# Editing a nanobody against a Bacillales group-specific protein

The target, group-specific protein from Bacillales (possibly one domain of it): MGNIYSAQNIAAYFIYELNEQRVFINSEALQHLLAKVEMDWKSRFGHSAFSENVSSLTTSKYAVKEVYEAYKECGECHLQIPAKEWHLEYGKFQLVHRPYGVPAFTADEQMLINNIIAKYREVILKKVS

The starting nanobody, numbered sequentially along its chain: QVQLVESGGGLVQPGGSLRLSCAASGRAFSNFAMNWVRQPPGKGLEWVSGIDGTGSTTVYADSVEGRFTIIRDNDKKMVYLQMTSLKTEDTAVYYCAKDTEPGGRLSGRFESEGQGTQVTVSS

Every verdict on binding here comes from assessing a predicted structure, so structures and outcomes alike are computed rather than measured.

## Step 1: Phe110→Glu

What happens when a ring in the nanobody's CDR3 loop becomes an acid?

Result: The variant is far less likely to bind, by the model. Phe110 rests against target Trp86 and Leu95 and makes a backbone hydrogen bond with Trp86. With glutamate, no reliable complex is predicted, probably because burying a charge in this hydrophobic patch is costly. The start remains the working design.

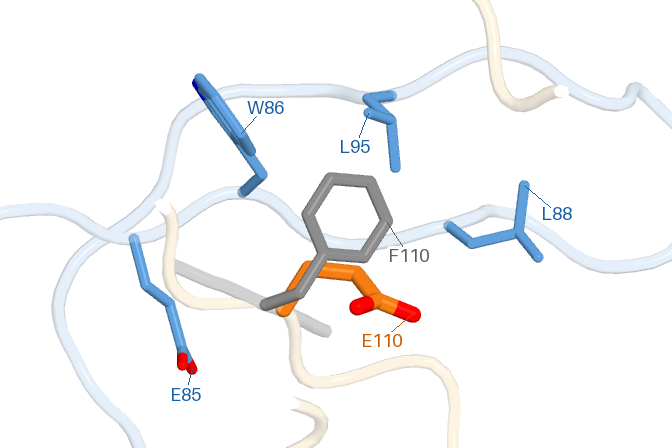
Phe110→Glu, with the old side chain gray, the new one orange, and target Glu85, Trp86, Leu88 and Leu95 blue. The close-ups each come from a single predicted structure, whose polar contacts are dashed; the description keeps to bonds found in a majority of the models.

## Step 2: Glu101→Gln

Does removing a charge elsewhere in CDR3 matter?

Result: By the model, binding is about as likely as before. Glu101 has no consistent partner, and glutamine only grazes target Asn9. The edit is not kept.

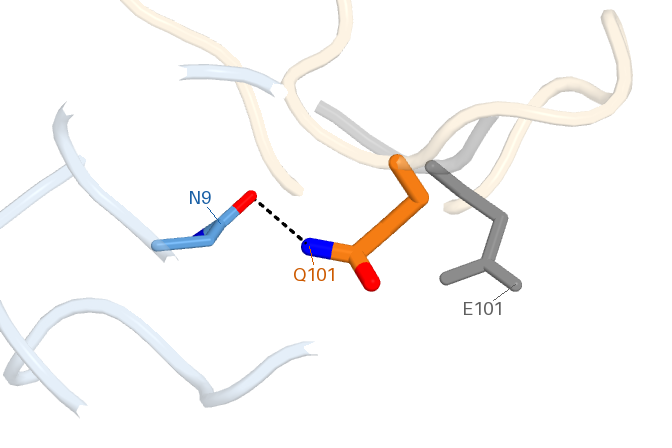
Glu101→Gln beside target Asn9.

## Step 3: Phe32→Tyr + Arg109→Phe

What about adding a hydroxyl in CDR1 and a ring in CDR3?

Result: The model makes this pair much less likely to bind, and it is dropped. Phe32 touches target Ser51, while Arg109 lies against target Glu85 and His87, forming a salt bridge with Glu85. The variant cannot be placed with confidence. Losing the bridge is a plausible cause, but neither edit is isolated.

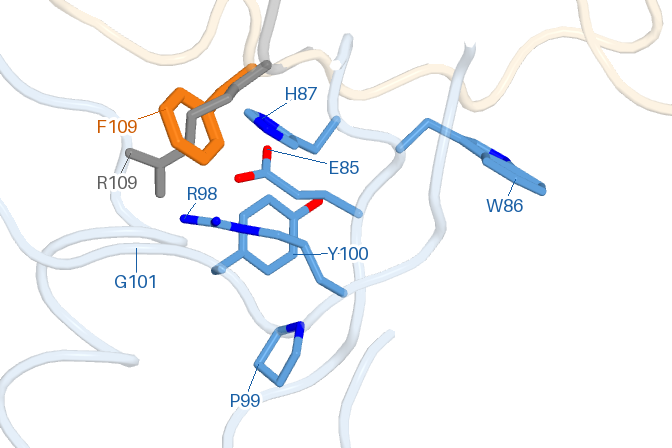
Arg109→Phe among target residues including Glu85, Trp86 and His87.

## Step 4: Arg109→Leu + Glu111→Asp

Suppose the arginine becomes leucine while a nearby acid shortens?

Result: Binding becomes far less likely in the model, so neither edit stays. Glu111 ordinarily touches and hydrogen-bonds to target Tyr100, but this variant has no dependable pose. Aspartate may fall short of Tyr100, and leucine cannot form a salt bridge with target Glu85.

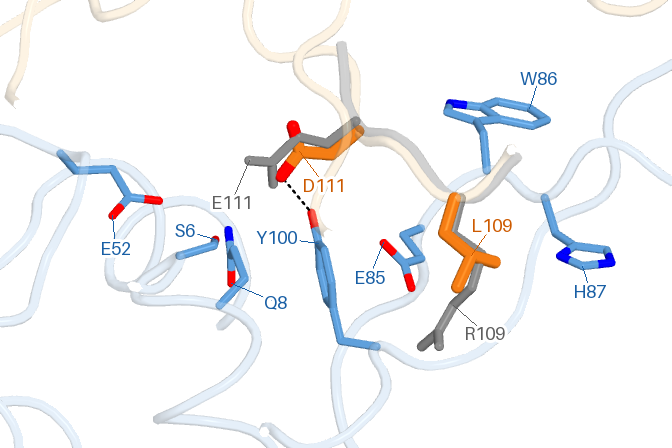
Arg109→Leu + Glu111→Asp near target Glu52, Glu85, His87 and Tyr100.

## Step 5: Pro102→Met

How does a long, flexible side chain compare with proline in CDR3?

Result: It leaves the design less likely to bind, by the model. Proline leans on target Tyr5. Methionine keeps that contact and reaches target Asn3, while binder Arg27 picks up target Ile4. These gains do not explain the decline; perhaps proline's rigidity supports the loop. Proline stays.

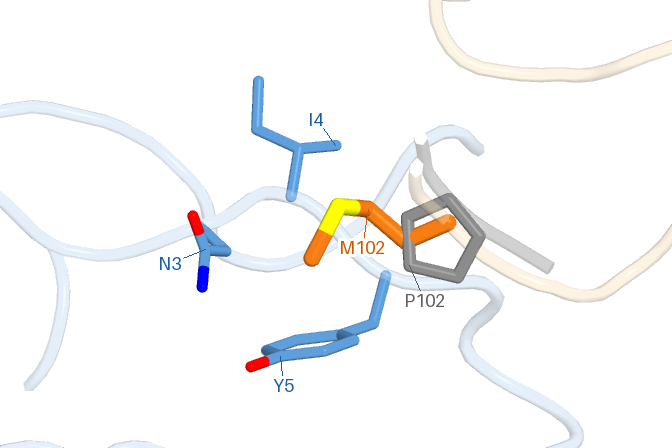
Pro102→Met beside target Asn3, Ile4 and Tyr5.

## Step 6: Lys98→Glu + Arg109→Ile

What follows from reversing one positive charge and removing another?

Result: The modelled chance of binding falls sharply, and both edits are discarded. Lys98, at the base of CDR3, hydrogen-bonds to target Ser51, and Arg109 pairs with target Glu85. No convincing complex emerges without them. Either loss could be responsible.

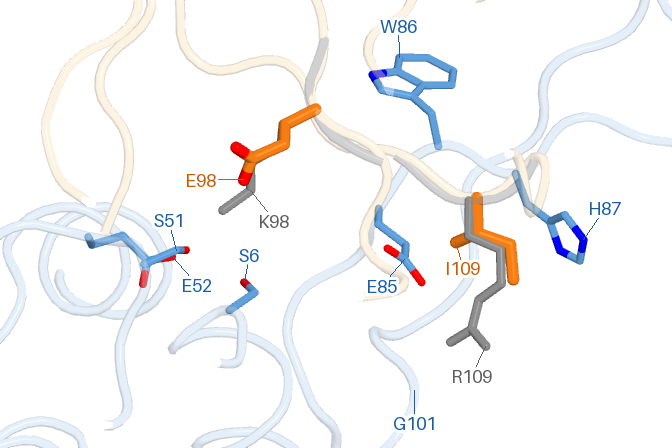
Lys98→Glu + Arg109→Ile laid onto the earlier design's pose, near target Ser51, Glu52, Glu85 and His87.

## Step 7: Asp52→Asn

Does turning an acid into an amide in CDR2 register?

Result: The model finds binding about equally likely. Neither side chain holds a steady contact with the target, which may explain the indifference. The working design keeps aspartate.

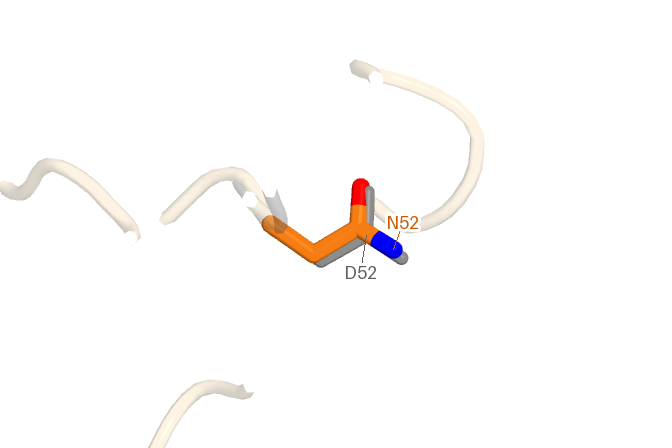
Asp52→Asn, with no target residue close enough to draw.

## Step 8: Gly108→Tyr

What does a large ring do in place of a CDR3 glycine?

Result: The predicted likelihood of binding is essentially unchanged. The backbone hydrogen bond to target Leu88 survives, and tyrosine also settles against that leucine without evident benefit. Glycine is retained.

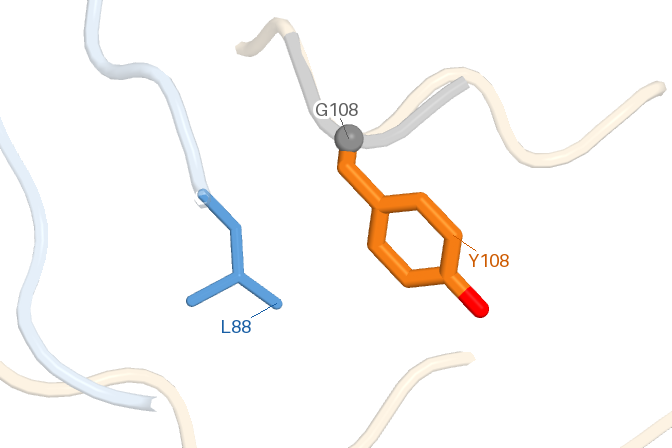
Gly108→Tyr beside target Leu88.

## Step 9: Gly26→Thr

And if a glycine at the start of CDR1 acquires a branched side chain?

Result: This variant is far more likely to bind, by the model, and becomes the working design. Glycine skims target Ser51 and Asn53, and threonine only Ser51, so local contacts do not explain it. Elsewhere, binder Thr100 now touches target Ser6, and binder Glu111 hydrogen-bonds to it. Binder Arg27 takes over from Ala28 against target Ile4 and stops leaning on target Phe50. Threonine may restrict the backbone and subtly reseat the loops.

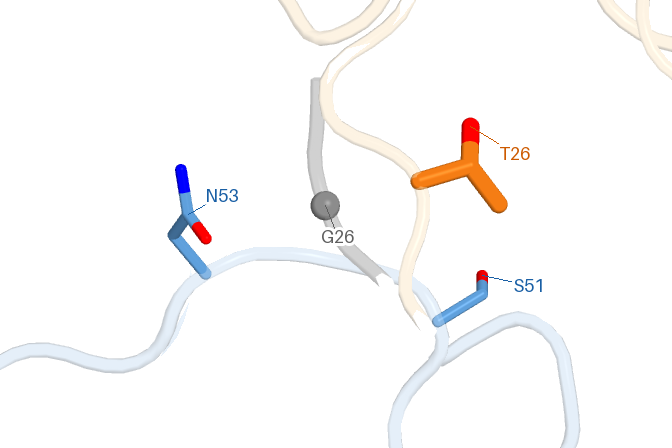
Gly26→Thr near target Ser51 and Asn53.

## Step 10: Glu111→Thr

How does a short, neutral residue fare at position 111?

Result: Binding is less likely, according to the model, and glutamate stays. Threonine removes a negative charge near target Glu52 and still touches target Tyr100, but forfeits the hydrogen bonds to Tyr100 and target Ser6. Those bonds seem to outweigh the repulsion.

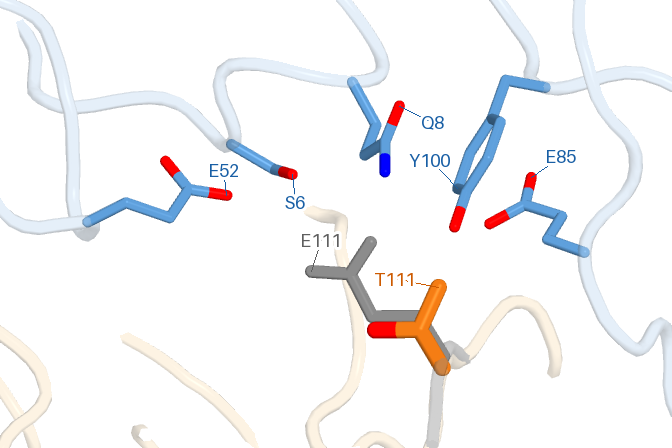
Glu111→Thr near target Ser6, Glu52 and Tyr100.

## Step 11: Arg27→Ser + Phe110→Leu

What if side chains in CDR1 and CDR3 shrink together?

Result: By the model, the pair is much less likely to bind, and it is set aside. Arg27 contacts target Ile4, Ser48 and Ser51, with hydrogen bonds to Ser48 and the backbone from Phe50 to Glu52. Phe110 now nestles among target Trp86, Leu88 and Leu95. The variant's placement is uncertain. Serine probably cannot span arginine's network, though leucine may also contribute.

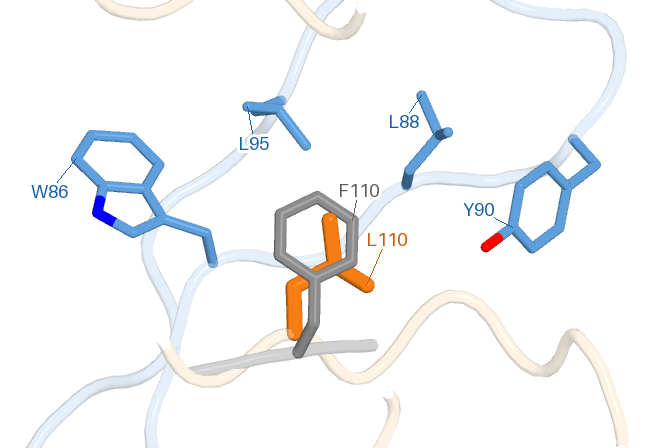
Phe110→Leu among target Trp86, Leu88, Tyr90 and Leu95.

## Step 12: Ala28→Gly + Phe110→Met

What about methionine at 110, together with glycine in CDR1?

Result: The model rates this design more likely to bind, and both edits join the working design. Position 28 still only brushes target Ile4. Methionine gives up target Leu88 but preserves the contacts with Trp86 and Leu95, including the backbone bond to Trp86. Binder Phe32 gains target Tyr5, binder Val37 meets Trp86, and binder Leu45 forms a backbone hydrogen bond with Leu95, while binder Thr100 leaves target Ser6. A pliable side chain may let the framework sit closer, but neither edit can be credited alone.

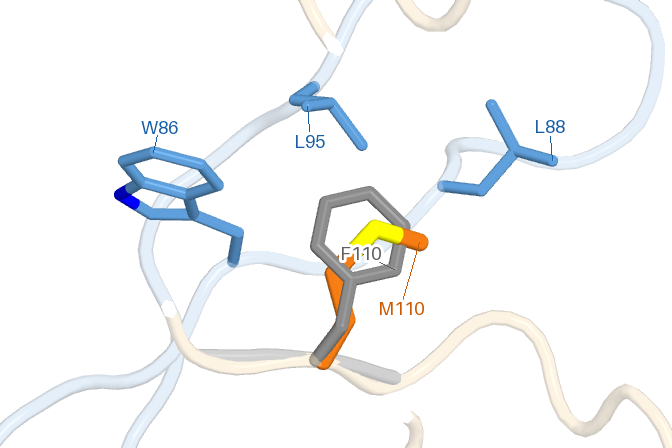
Phe110→Met among target Trp86, Leu88 and Leu95.

## Step 13: Glu111→Thr

How does threonine at 111 behave with methionine next door?

Result: Again the model finds binding less likely, so glutamate remains. This time threonine keeps the hydrogen bond to target Tyr100, yet the one to target Ser6 disappears. That loss is common to both attempts, suggesting that glutamate's reach matters.

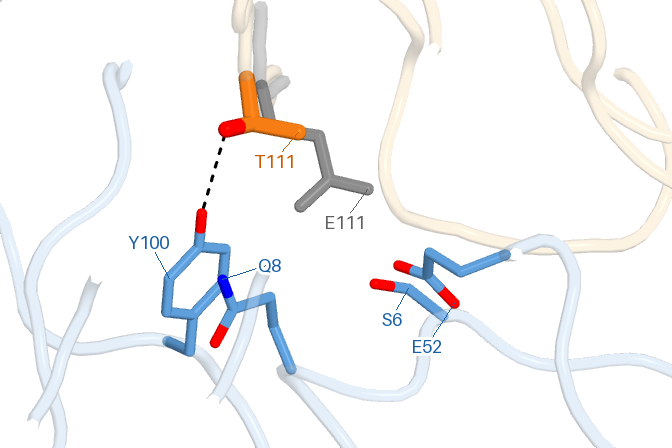
Glu111→Thr near target Ser6, Gln8, Glu52 and Tyr100.

## Step 14: Glu101→Gln

And how does glutamine at 101 behave in the present background?

Result: Binding is now more likely, by the model, and the edit is carried forward. As in step 2, glutamate has no regular partner and glutamine merely grazes target Asn9, so the contacts leave the gain unexplained. Its effect apparently depends on the edits adopted since.

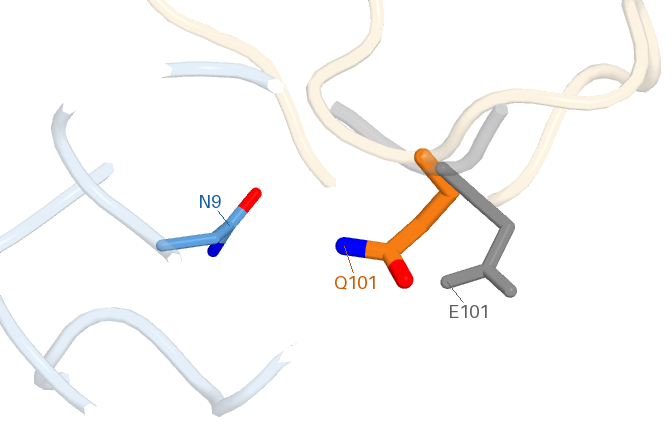
Glu101→Gln next to target Asn9.

## Step 15: Phe32→Leu

What comes of exchanging the CDR1 ring for a smaller hydrophobic group?

Result: The design becomes far less likely to bind in the model, and phenylalanine stays. Its ring by now spans target Ile4, Tyr5 and Ser51, whereas leucine yields no trustworthy pose. Hydrophobicity alone seems insufficient, and the site may need a broad, flat surface.

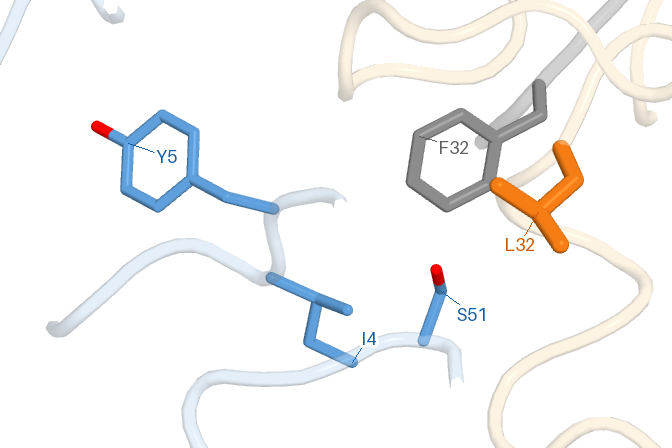
Phe32→Leu near target Ile4, Tyr5 and Ser51.

## Step 16: Met110→Glu + Glu111→Ala

Suppose the acid moves from 111 to 110, leaving alanine behind?

Result: Predicted binding is much less likely, and the pair is rejected. Met110 lies against target Trp86 and Leu95, and Glu111 bonds to target Ser6 and Tyr100. The variant finds no assured position. Charge at 110 echoes step 1, but alanine's inability to make side-chain hydrogen bonds may also count.

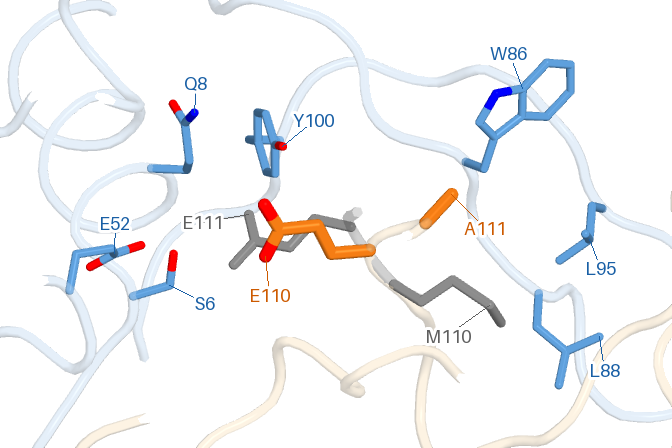
Met110→Glu + Glu111→Ala near target Ser6, Trp86, Leu95 and Tyr100.

## Step 17: Arg27→Lys

How do the two long, positive side chains compare at position 27?

Result: With lysine, the nanobody is less likely to bind, by the model. Hydrogen bonds to target Ser48 and the Ser51 and Glu52 backbones persist. The bond to the target's Phe50 backbone goes, as does the snug fit against Ile4 and Ser48. Binder Glu113 no longer sits near target Glu52, but any relief appears too small to compensate. Arginine stays; its broad guanidinium group probably offers more than charge.

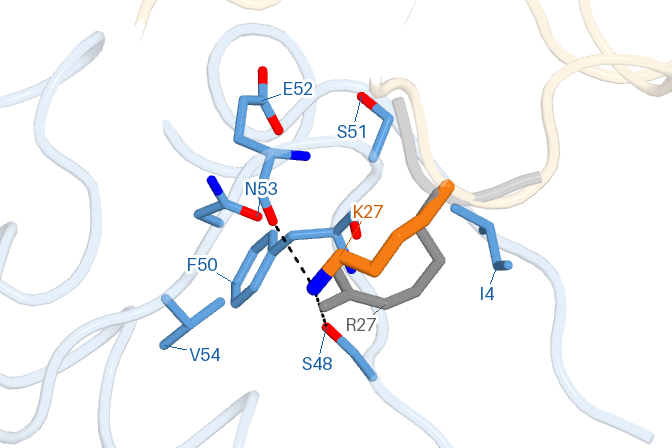
Arg27→Lys near target Ile4, Ser48, Phe50, Ser51 and Glu52.

## Gly26→Thr + Ala28→Gly + Glu101→Gln + Phe110→Met

The best design overall is the working design from step 14. By the model, it is far more likely to bind than the start, and its interface is predicted with confidence.

Its sequence: QVQLVESGGGLVQPGGSLRLSCAASTRGFSNFAMNWVRQPPGKGLEWVSGIDGTGSTTVYADSVEGRFTIIRDNDKKMVYLQMTSLKTEDTAVYYCAKDTQPGGRLSGRMESEGQGTQVTVSS

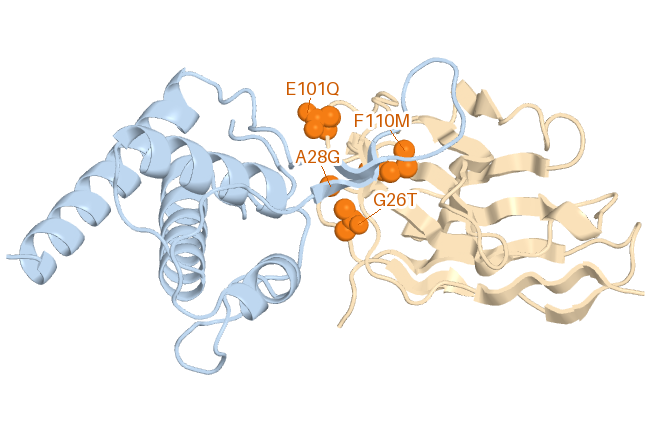
The final complex, with the target pale blue, the binder pale orange, and side chains that differ from the start as orange spheres.

## What does this target want from a binder?

The predictions favor a hydrophobic surface over target Trp86, Leu88, Phe93 and Leu95, supplied by binder Met110 (phenylalanine also serves) and framework Val37, Leu45 and Trp47. Beside it, they favor arginine at 109 for target Glu85, although that position is never edited alone, and glutamate at 111 to reach target Ser6 and Tyr100.

In CDR1, they favor arginine at 27 along the target's Ser48–Glu52 loop and phenylalanine at 32 against target Ile4, Tyr5 and Ser51. Binder Thr26 and Pro102 may help by shaping the loops, while Gln101 helps only in the later background.

The predictions argue against an acid at 110, a shorter side chain at 111, leucine at 32 and lysine at 27. Extra contact, as with methionine at 102 or tyrosine at 108, does not by itself improve predicted binding.